Fitting a nanobody to a transglycosylase SLT domain

How can a small binder grip a surface that is both charged and greasy? The site on this transglycosylase SLT domain-containing protein from Streptosporangiales mixes lysine, arginines and a glutamate with aromatic rings and exposed backbone. Covering a polar group costs it its water, so a binder must offer partners in return while also fitting the nonpolar patches. This document reports structures and binding effects that are computed, and none comes from measurement.

The target's sequence is: MGTVLPAEAATPQTVAKVATVQKAAKKKVKKKTRKQRNIAIAKKMVAKRGWSKRQQKCLVLLWTKESNWNHKSYNRSSGAGGIPQALPASKMRTAGKDWRTNPKTQIKWGLRYIKGRYGTPCGGWNHWRSSGWY

The starting nanobody is: QVKLEESGGGLVQAGGSLRLSCAASGSTRSLGMMGWFRQAPGKEREFVADIFIVNDLSYYADSVKGRFTIYRDNYKNTVYLQMNSLKPEDTAVYYCNAENRRVRYVYWGQGTQVTVSS

Predicted complex (target, then binder):
């Protein structure tokens, strides 16, 4: 009575399962949304400035409310723009000539604004929570 | 509802100095920043300097750093731009601005001409 362990290890079903796992792993490694990429840039820059993980969370909340991290956002009536909603948007040029299209440049400007006005990202978020603007 | 009045422009030789003033009146309590932009003929209006009302922290365009200084006096409703070592490329109409971020509005003055001759 042999253990007829058939070609189950090499069946089409088993091969498909291995391919599916490899495809999923590949997909995880490659897939980030634009929003996720913009947030990742900011996390790096917050850490480089010596701000804590708590300050990082405040920044994510704040700019989610302002622009949903869309670096192409623009308010035609006010002239506010980009991830931080700079007012007017062209102020972001002081952080780089590519300010219209580069999320890193916009984030750099926004962190300067937050430091200057509120000291910290949580200072800005706390003000936003109480007043609806920063 | 906020009125900005610039003064202090004029003609000056290269290497000279000017001080621009911008007086704000009206509903000024909500202003968060004041500053200066400039526009040369045929060019886009460009940022020069701004100052936070809460703590007087200031920022400059690279083209004016070390030559221009923005500051406020004790009355807090007047902003100055001290312009030293002026160059012909500083020739422009200089506009004062003030922002009220609560209502997302930027107030502008009418502009003052600065002309730097060689």
């Amino acid at each position: 009575m042999g253990t007829v362990l058939p070609a189950e290890a090499a069946t089409p079903q088993t091969v498909a399962k291995v391919a599916t796992v490899q495809k999923a792993a590949k997909k995880k490694v490659k897939k980030k949304t634009r929003k996720q990429r913009n947030i990742a840039i900011a996390k790096k820059m917050v850490a480089k400035r010596g701000w804590s993980k708590r300050q990082q969370k405040c920044l994510v909340l704040l700019w989610t409310k302002e622009s949903n991290w869309n670096h192409k956002s623009y308010n035609r009536s006010s002239g506010a723009g980009g991830i931080p909603q700079a007012l007017p948007a062209s102020k972001m040029r002081t952080a780089g000539k590519d300010w219209r299209t580069n999320p890193k440049t916009q984030i750099k400007w926004g962190l300067r604004y937050i430091k200057g006005r509120y000291g910290t990202p949580c200072g800005g978020w706390n003000h936003w929570r109480s007043s609806g603007w920063y | 509802q906020v009125k900005l009045e610039e003064s202090g422009g004029g003609l000056v030789q290269a290497g000279g100095s000017l001080r621009l003033s911008c007086a704000a009146s009206g509903s000024t309590r909500s202003l968060g920043m004041m500053g200066w932009f400039r526009q040369a003929p045929g060019k886009e209006r460009e940022f020069v300097a701004d100052i936070f009302i809460v703590n007087d922290l200031s920022y400059y365009a690279d083209s004016v750093k070390g030559r221009f200084t923005i500051y406020r006096d004790n009355y807090k409703n007047t902003v100055y731009l001290q312009m030293n070592s002026l160059k012909p490329e500083d020739t422009a109409v200089y506009y004062c601005n003030a922002e009220n971020r609560r209502v997302r509005y930027v107030y502008w003055g009418q502009g003052t001409q600065v002309t730097v001759s060689s």

Residues are numbered sequentially along each chain, not by an antibody scheme. Each design is made from, and compared with, the best so far, called the baseline.

Problem: The binder's Glu99, in CDR3, forms a salt bridge with the target's Lys91. What happens when Glu99Asp shortens it?

Solution: The change is predicted to be neutral, and the baseline stays. Asp99 keeps the bridge and also rests against the target's Leu87. Either acid seems able to reach the lysine.

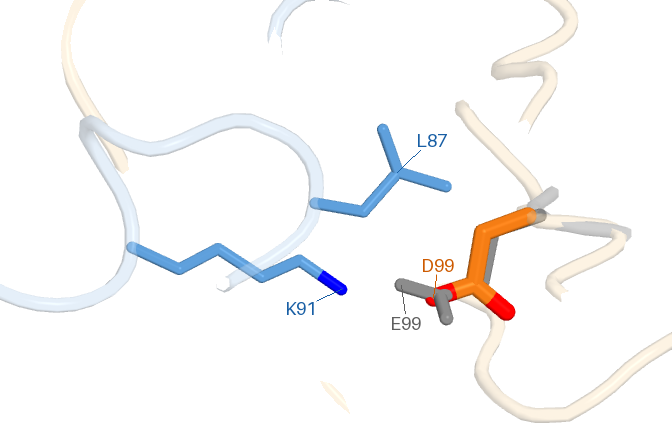
Glu99Asp near the target's Leu87 and Lys91, with the old side chain in gray, the new one in orange and target residues in blue. These views use one predicted model apiece and draw its polar contacts as dashes; the text follows the consensus of the predictions, so the two can differ.

Problem: Tyr105 in the binder's CDR3 only grazes the target's Leu87. How does Tyr105Asp fare?

Solution: It underperforms in silico and is dropped. Asp105 is just as peripheral, but elsewhere the binder's Glu44 and Asp50 lose their salt bridges to the target's Arg100 and Lys91. The new charge may shift the loop or the docking, though the local contacts do not show how.

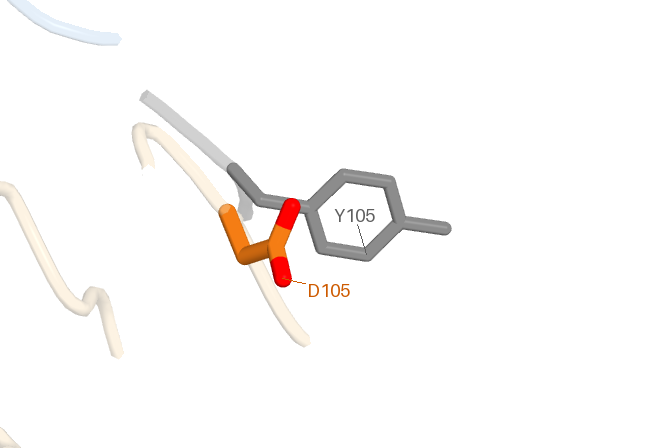
Tyr105Asp, with no target residue near enough to be drawn.

Problem: The binder's Arg102, in CDR3, lies against the target's Trp133. What does Arg102Tyr do?

Solution: The design is far less likely to bind, by the model, and is discarded. No reliable placement on the target emerges. Arginine can lay its flat, positive tip over a tryptophan ring, an attraction that a stiffer, uncharged tyrosine may fail to reproduce.

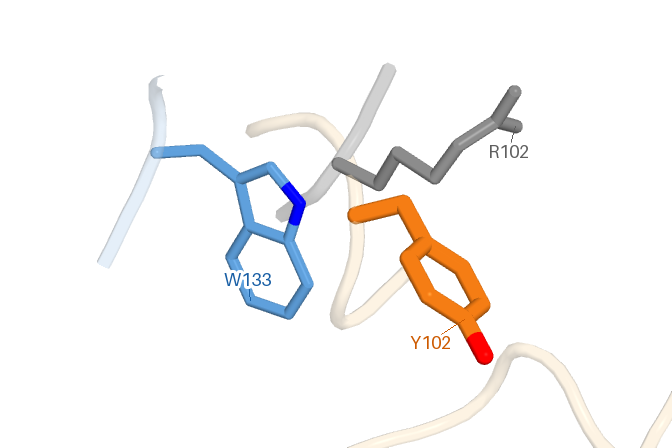
Arg102Tyr, overlaid on the baseline's pose, beside the target's Trp133.

Problem: The binder's Arg101, in CDR3, hydrogen-bonds to the target's Tyr113 and Gln85 backbone, and nestles among Tyr113, Trp133 and Tyr134. What follows from Arg101Glu?

Solution: The change is computed to be strongly unfavorable, so arginine stays. The model cannot settle on a bound arrangement. Glutamate is shorter, cannot donate those hydrogen bonds, and probably suits neither the electron-rich rings nor the target's nearby Glu66.

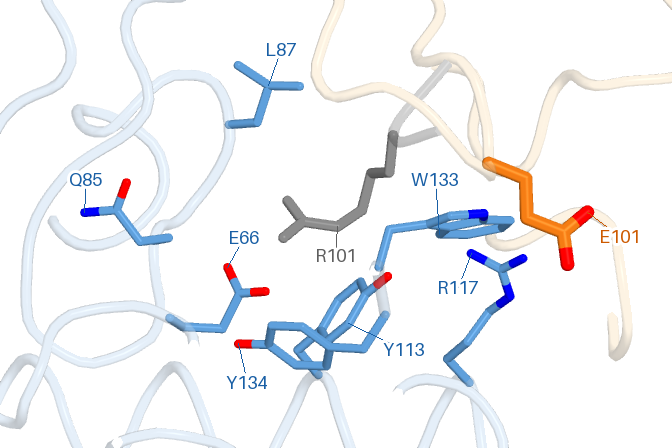
Arg101Glu, overlaid on the baseline's pose, with the target's Glu66, Gln85, Tyr113, Trp133 and Tyr134 among the residues drawn.

Problem: In the binder's CDR2, Tyr59 leans on the target's Arg112. What is the effect of Tyr59Lys?

Solution: Predicted binding is about the same, and the change is not kept. Lys59 hardly meets Arg112, while the binder's Arg101 trades contact with the target's Tyr134 for Leu87. The tyrosine apparently adds little overall at this stage.

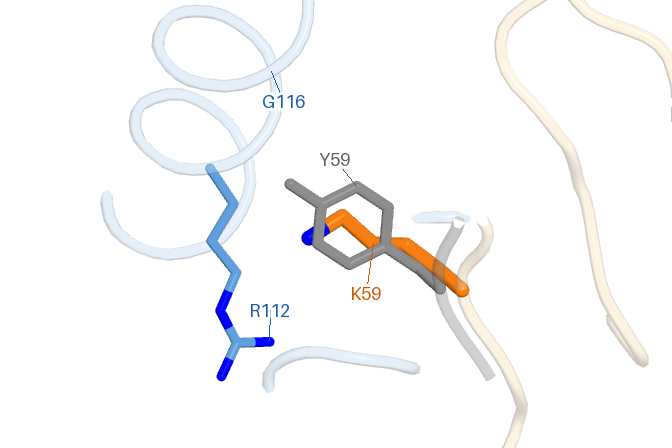
Tyr59Lys beside the target's Arg112 and Gly116.

Problem: The binder's Arg104, in CDR3, pairs with the target's Glu66. How does Arg104Gln compare?

Solution: The result is neutral in silico, leaving the baseline in place. Gln104 hydrogen-bonds to the target's Asn75 and Ser78, and the binder's Arg101 takes over the bridge to Glu66. These new partnerships plausibly offset the loss.

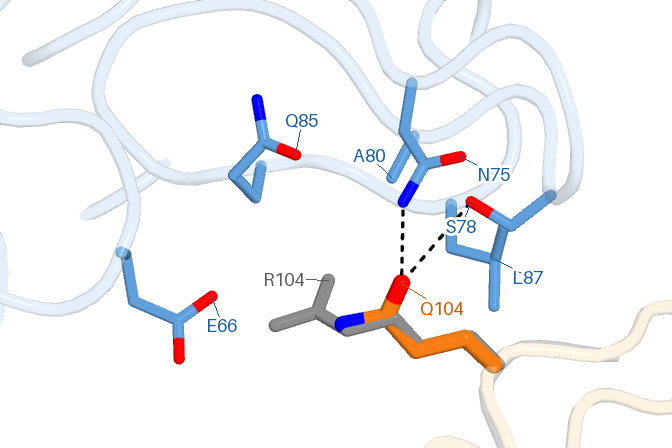
Arg104Gln near the target's Glu66, Asn75 and Ser78.

Problem: Phe52, in the binder's CDR2, covers the target's Tyr113, Gly116 and Arg117. What comes of Phe52Val?

Solution: This change is predicted to be strongly deleterious and is set aside. The complex has no dependable geometry. Glycine leaves room on a helix for a broad ring to lie flat, and valine is probably too small to fill it.

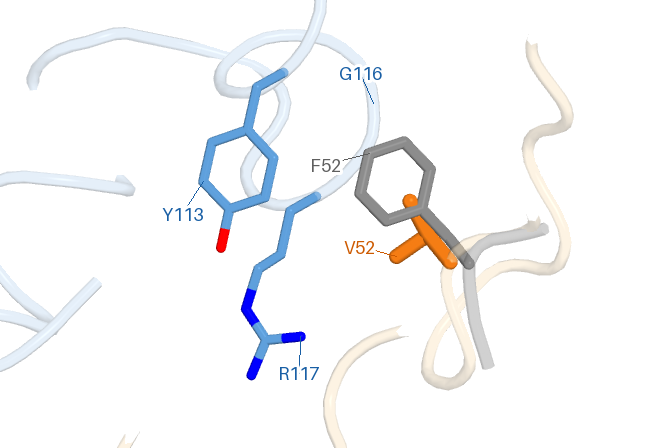
Phe52Val with the target's Tyr113, Gly116 and Arg117.

Problem: The binder's Asp50, in CDR2, also forms a salt bridge with the target's Lys91. What does Asp50Leu bring?

Solution: By the model, the design is less likely to bind, and Asp50 remains. Its position on the target is uncertain. Leucine has a similar branched shape but no charge, so it presumably covers the lysine without compensating it.

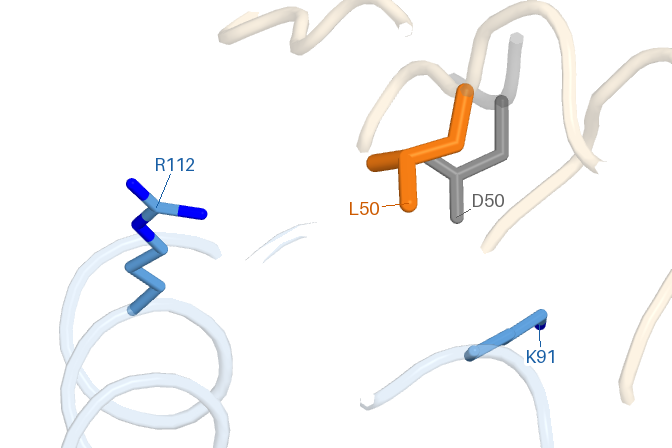
Asp50Leu near the target's Lys91 and Arg112.

Problem: The binder's Leu57, in CDR2, brushes the target's Gly116, and its Tyr105 brushes Leu87. What happens with Leu57Lys and Tyr105Lys together?

Solution: The pair is predicted to be beneficial and becomes the baseline. Lys57 settles against Gly116, while Lys105 remains marginal. Lysine can touch a surface with its stem and leave its charge in water, which may suit these edge positions. The contacts explain little, however, and neither change can be credited alone.

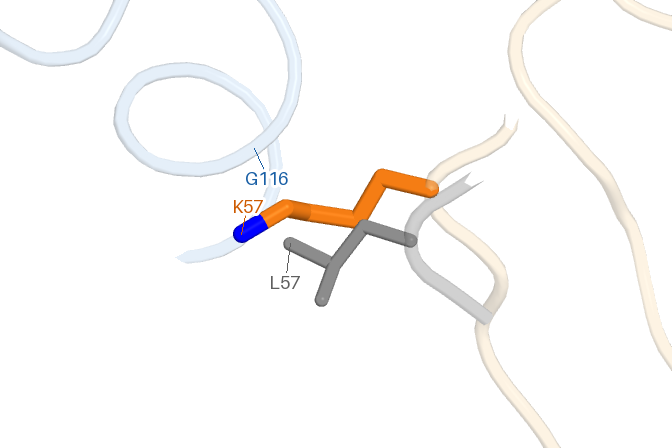
Leu57Lys beside the target's Gly116.

Problem: Val106, in the binder's CDR3, sits against the target's Leu87. What is the result of Val106Gln?

Solution: It outperforms the baseline in silico by a wide margin and is carried forward. Gln106 keeps the Leu87 contact, reaches the target's Pro88 and hydrogen-bonds to the backbone of its Ser78. The likely advantage is a longer side chain that serves both nonpolar and polar neighbors.

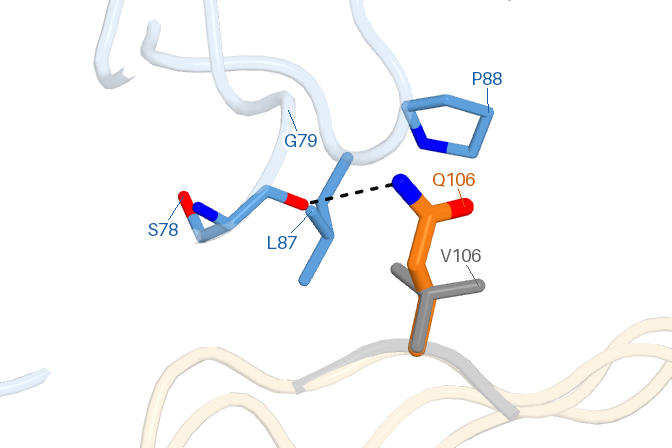
Val106Gln among the target's Ser78, Gly79, Leu87 and Pro88.

Problem: In this baseline, the binder's Tyr59 touches the target's Thr94 and Arg112 and hydrogen-bonds to that arginine. How does Tyr59Phe, which removes the hydroxyl, turn out?

Solution: The change is computed to be favorable and is adopted. Phe59 still lies on Arg112 but gives up the hydrogen bond and the Thr94 contact. The hydroxyl may have cost more to take out of water than it earned, which would also fit lysine matching tyrosine earlier. The contacts alone do not explain the gain.

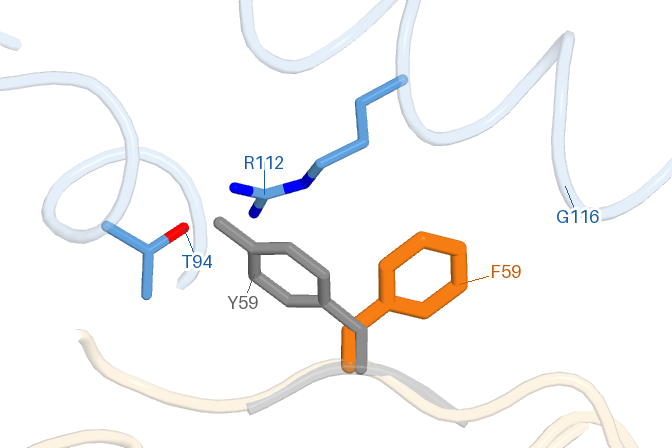
Tyr59Phe with the target's Thr94, Arg112 and Gly116.

Problem: The binder's Arg104 still forms its salt bridge with the target's Glu66. What does Arg104Trp do here?

Solution: The model finds little difference, so arginine is retained. Trp104 spreads over the target's Glu66, Ala80 and Gln85, while the binder's Arg101 loses its hydrogen bond to the target's Tyr113. Together with the glutamine result, this suggests that position 104 accepts several kinds of contact about equally.

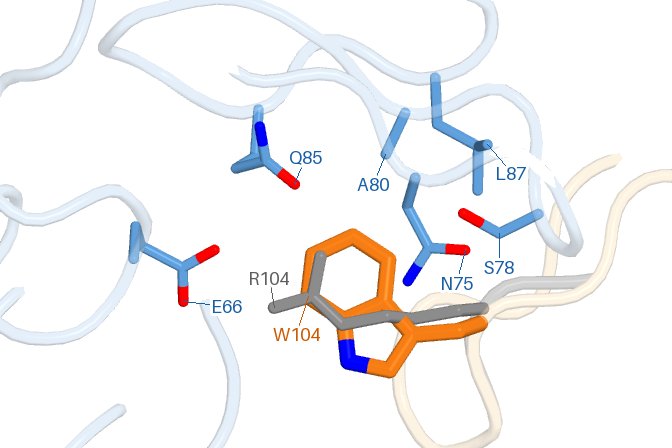
Arg104Trp near the target's Glu66, Ala80 and Gln85.

Problem: Gly32, in the binder's CDR1, has no consistent contact with the target. What happens when Gly32Asn adds a side chain?

Solution: The design is more likely to bind, by the model, and replaces the baseline. Asn32 hydrogen-bonds to the target's Tyr113 and Arg117 and touches Trp133. The binder's Arg101 meanwhile exchanges its bond to Tyr113 for a salt bridge with the target's Glu66. An amide can both donate and accept hydrogen bonds, and probably fills an unused polar niche here.

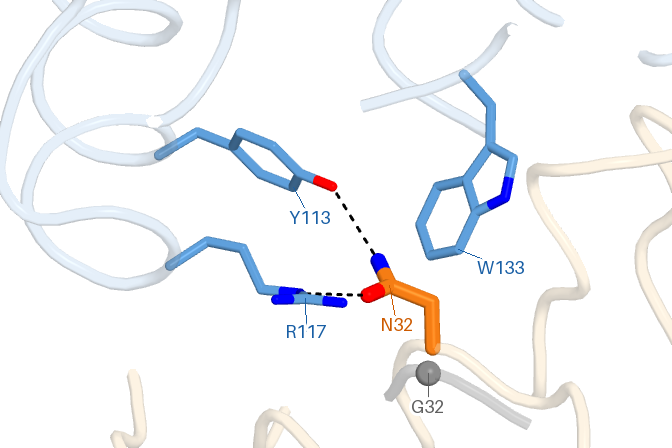
Gly32Asn with the target's Tyr113, Arg117 and Trp133.

Problem: The binder's Asn32 now engages the target's Tyr113, Arg117 and Trp133, while its Lys105 skims Leu87. What follows from Asn32Leu with Lys105Gly?

Solution: The combination underperforms badly in silico and is not kept. Leu32 still touches Trp133 but loses the hydrogen bonds, and Gly105 stays at the fringe. Leucine may leave the target's polar groups unpartnered, and glycine may loosen CDR3, but their effects cannot be separated.

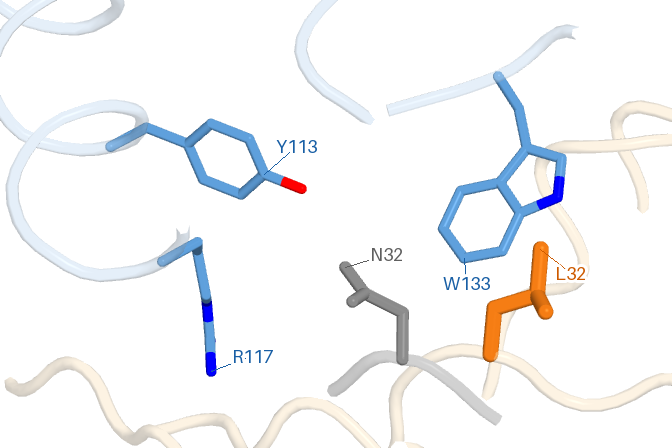
Asn32Leu beside the target's Tyr113, Arg117 and Trp133.

Problem: The binder's Glu99 rests on the target's Leu87 and bridges to Lys91. How does Glu99Ser fare?

Solution: It is predicted to be deleterious, and glutamate stays. Ser99 keeps the Leu87 contact but loses the bridge. The binder's Asn32 also loses its hydrogen bonds, and its Arg101 switches from the target's Glu66 back to Tyr113. Since aspartate was tolerated earlier, charge seems to matter more than exact length.

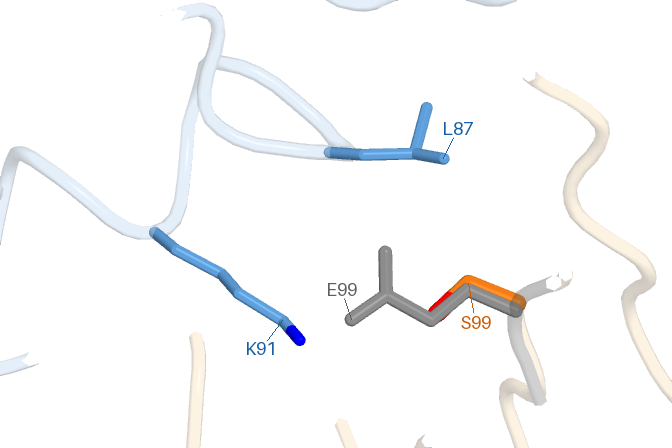
Glu99Ser near the target's Leu87 and Lys91.

The best design overall carries Gly32Asn, Leu57Lys, Tyr59Phe, Tyr105Lys and Val106Gln. It is predicted to be far more favorable than the start, and its interface is modelled with confidence.

Its sequence is: QVKLEESGGGLVQAGGSLRLSCAASGSTRSLNMMGWFRQAPGKEREFVADIFIVNDKSFYADSVKGRFTIYRDNYKNTVYLQMNSLKPEDTAVYYCNAENRRVRKQYWGQGTQVTVSS

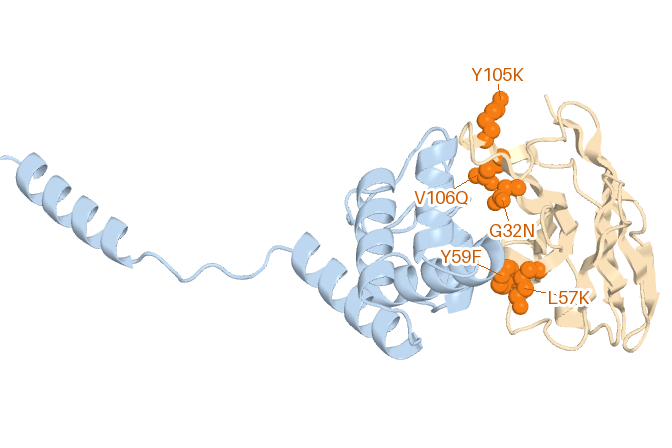
The whole final complex, with the target in pale blue, the binder in pale orange and side chains that differ from the start as orange spheres.

What does this target want? The predictions favor acids at binder positions 50 and 99 around the target's Lys91, arginines at 101 and 102 against its aromatic patch around Trp133, and a broad ring at 52 over its Gly116 helix. They also favor amides where polar partners are available: the binder's Asn32 toward the target's Tyr113 and Arg117, and Gln106 toward the Ser78 backbone. Phenylalanine at 59 suits the target's Arg112. The binder's Phe37, Glu44 and Phe47 add framework contacts, although they were never varied.

Binder position 104 is permissive, and the lysines at 57 and 105 are supported only as a pair. The predictions argue against removing either acid at 50 or 99, reversing the charge at 101, putting tyrosine at 102, shrinking 52, placing aspartate at 105, or combining leucine at 32 with glycine at 105.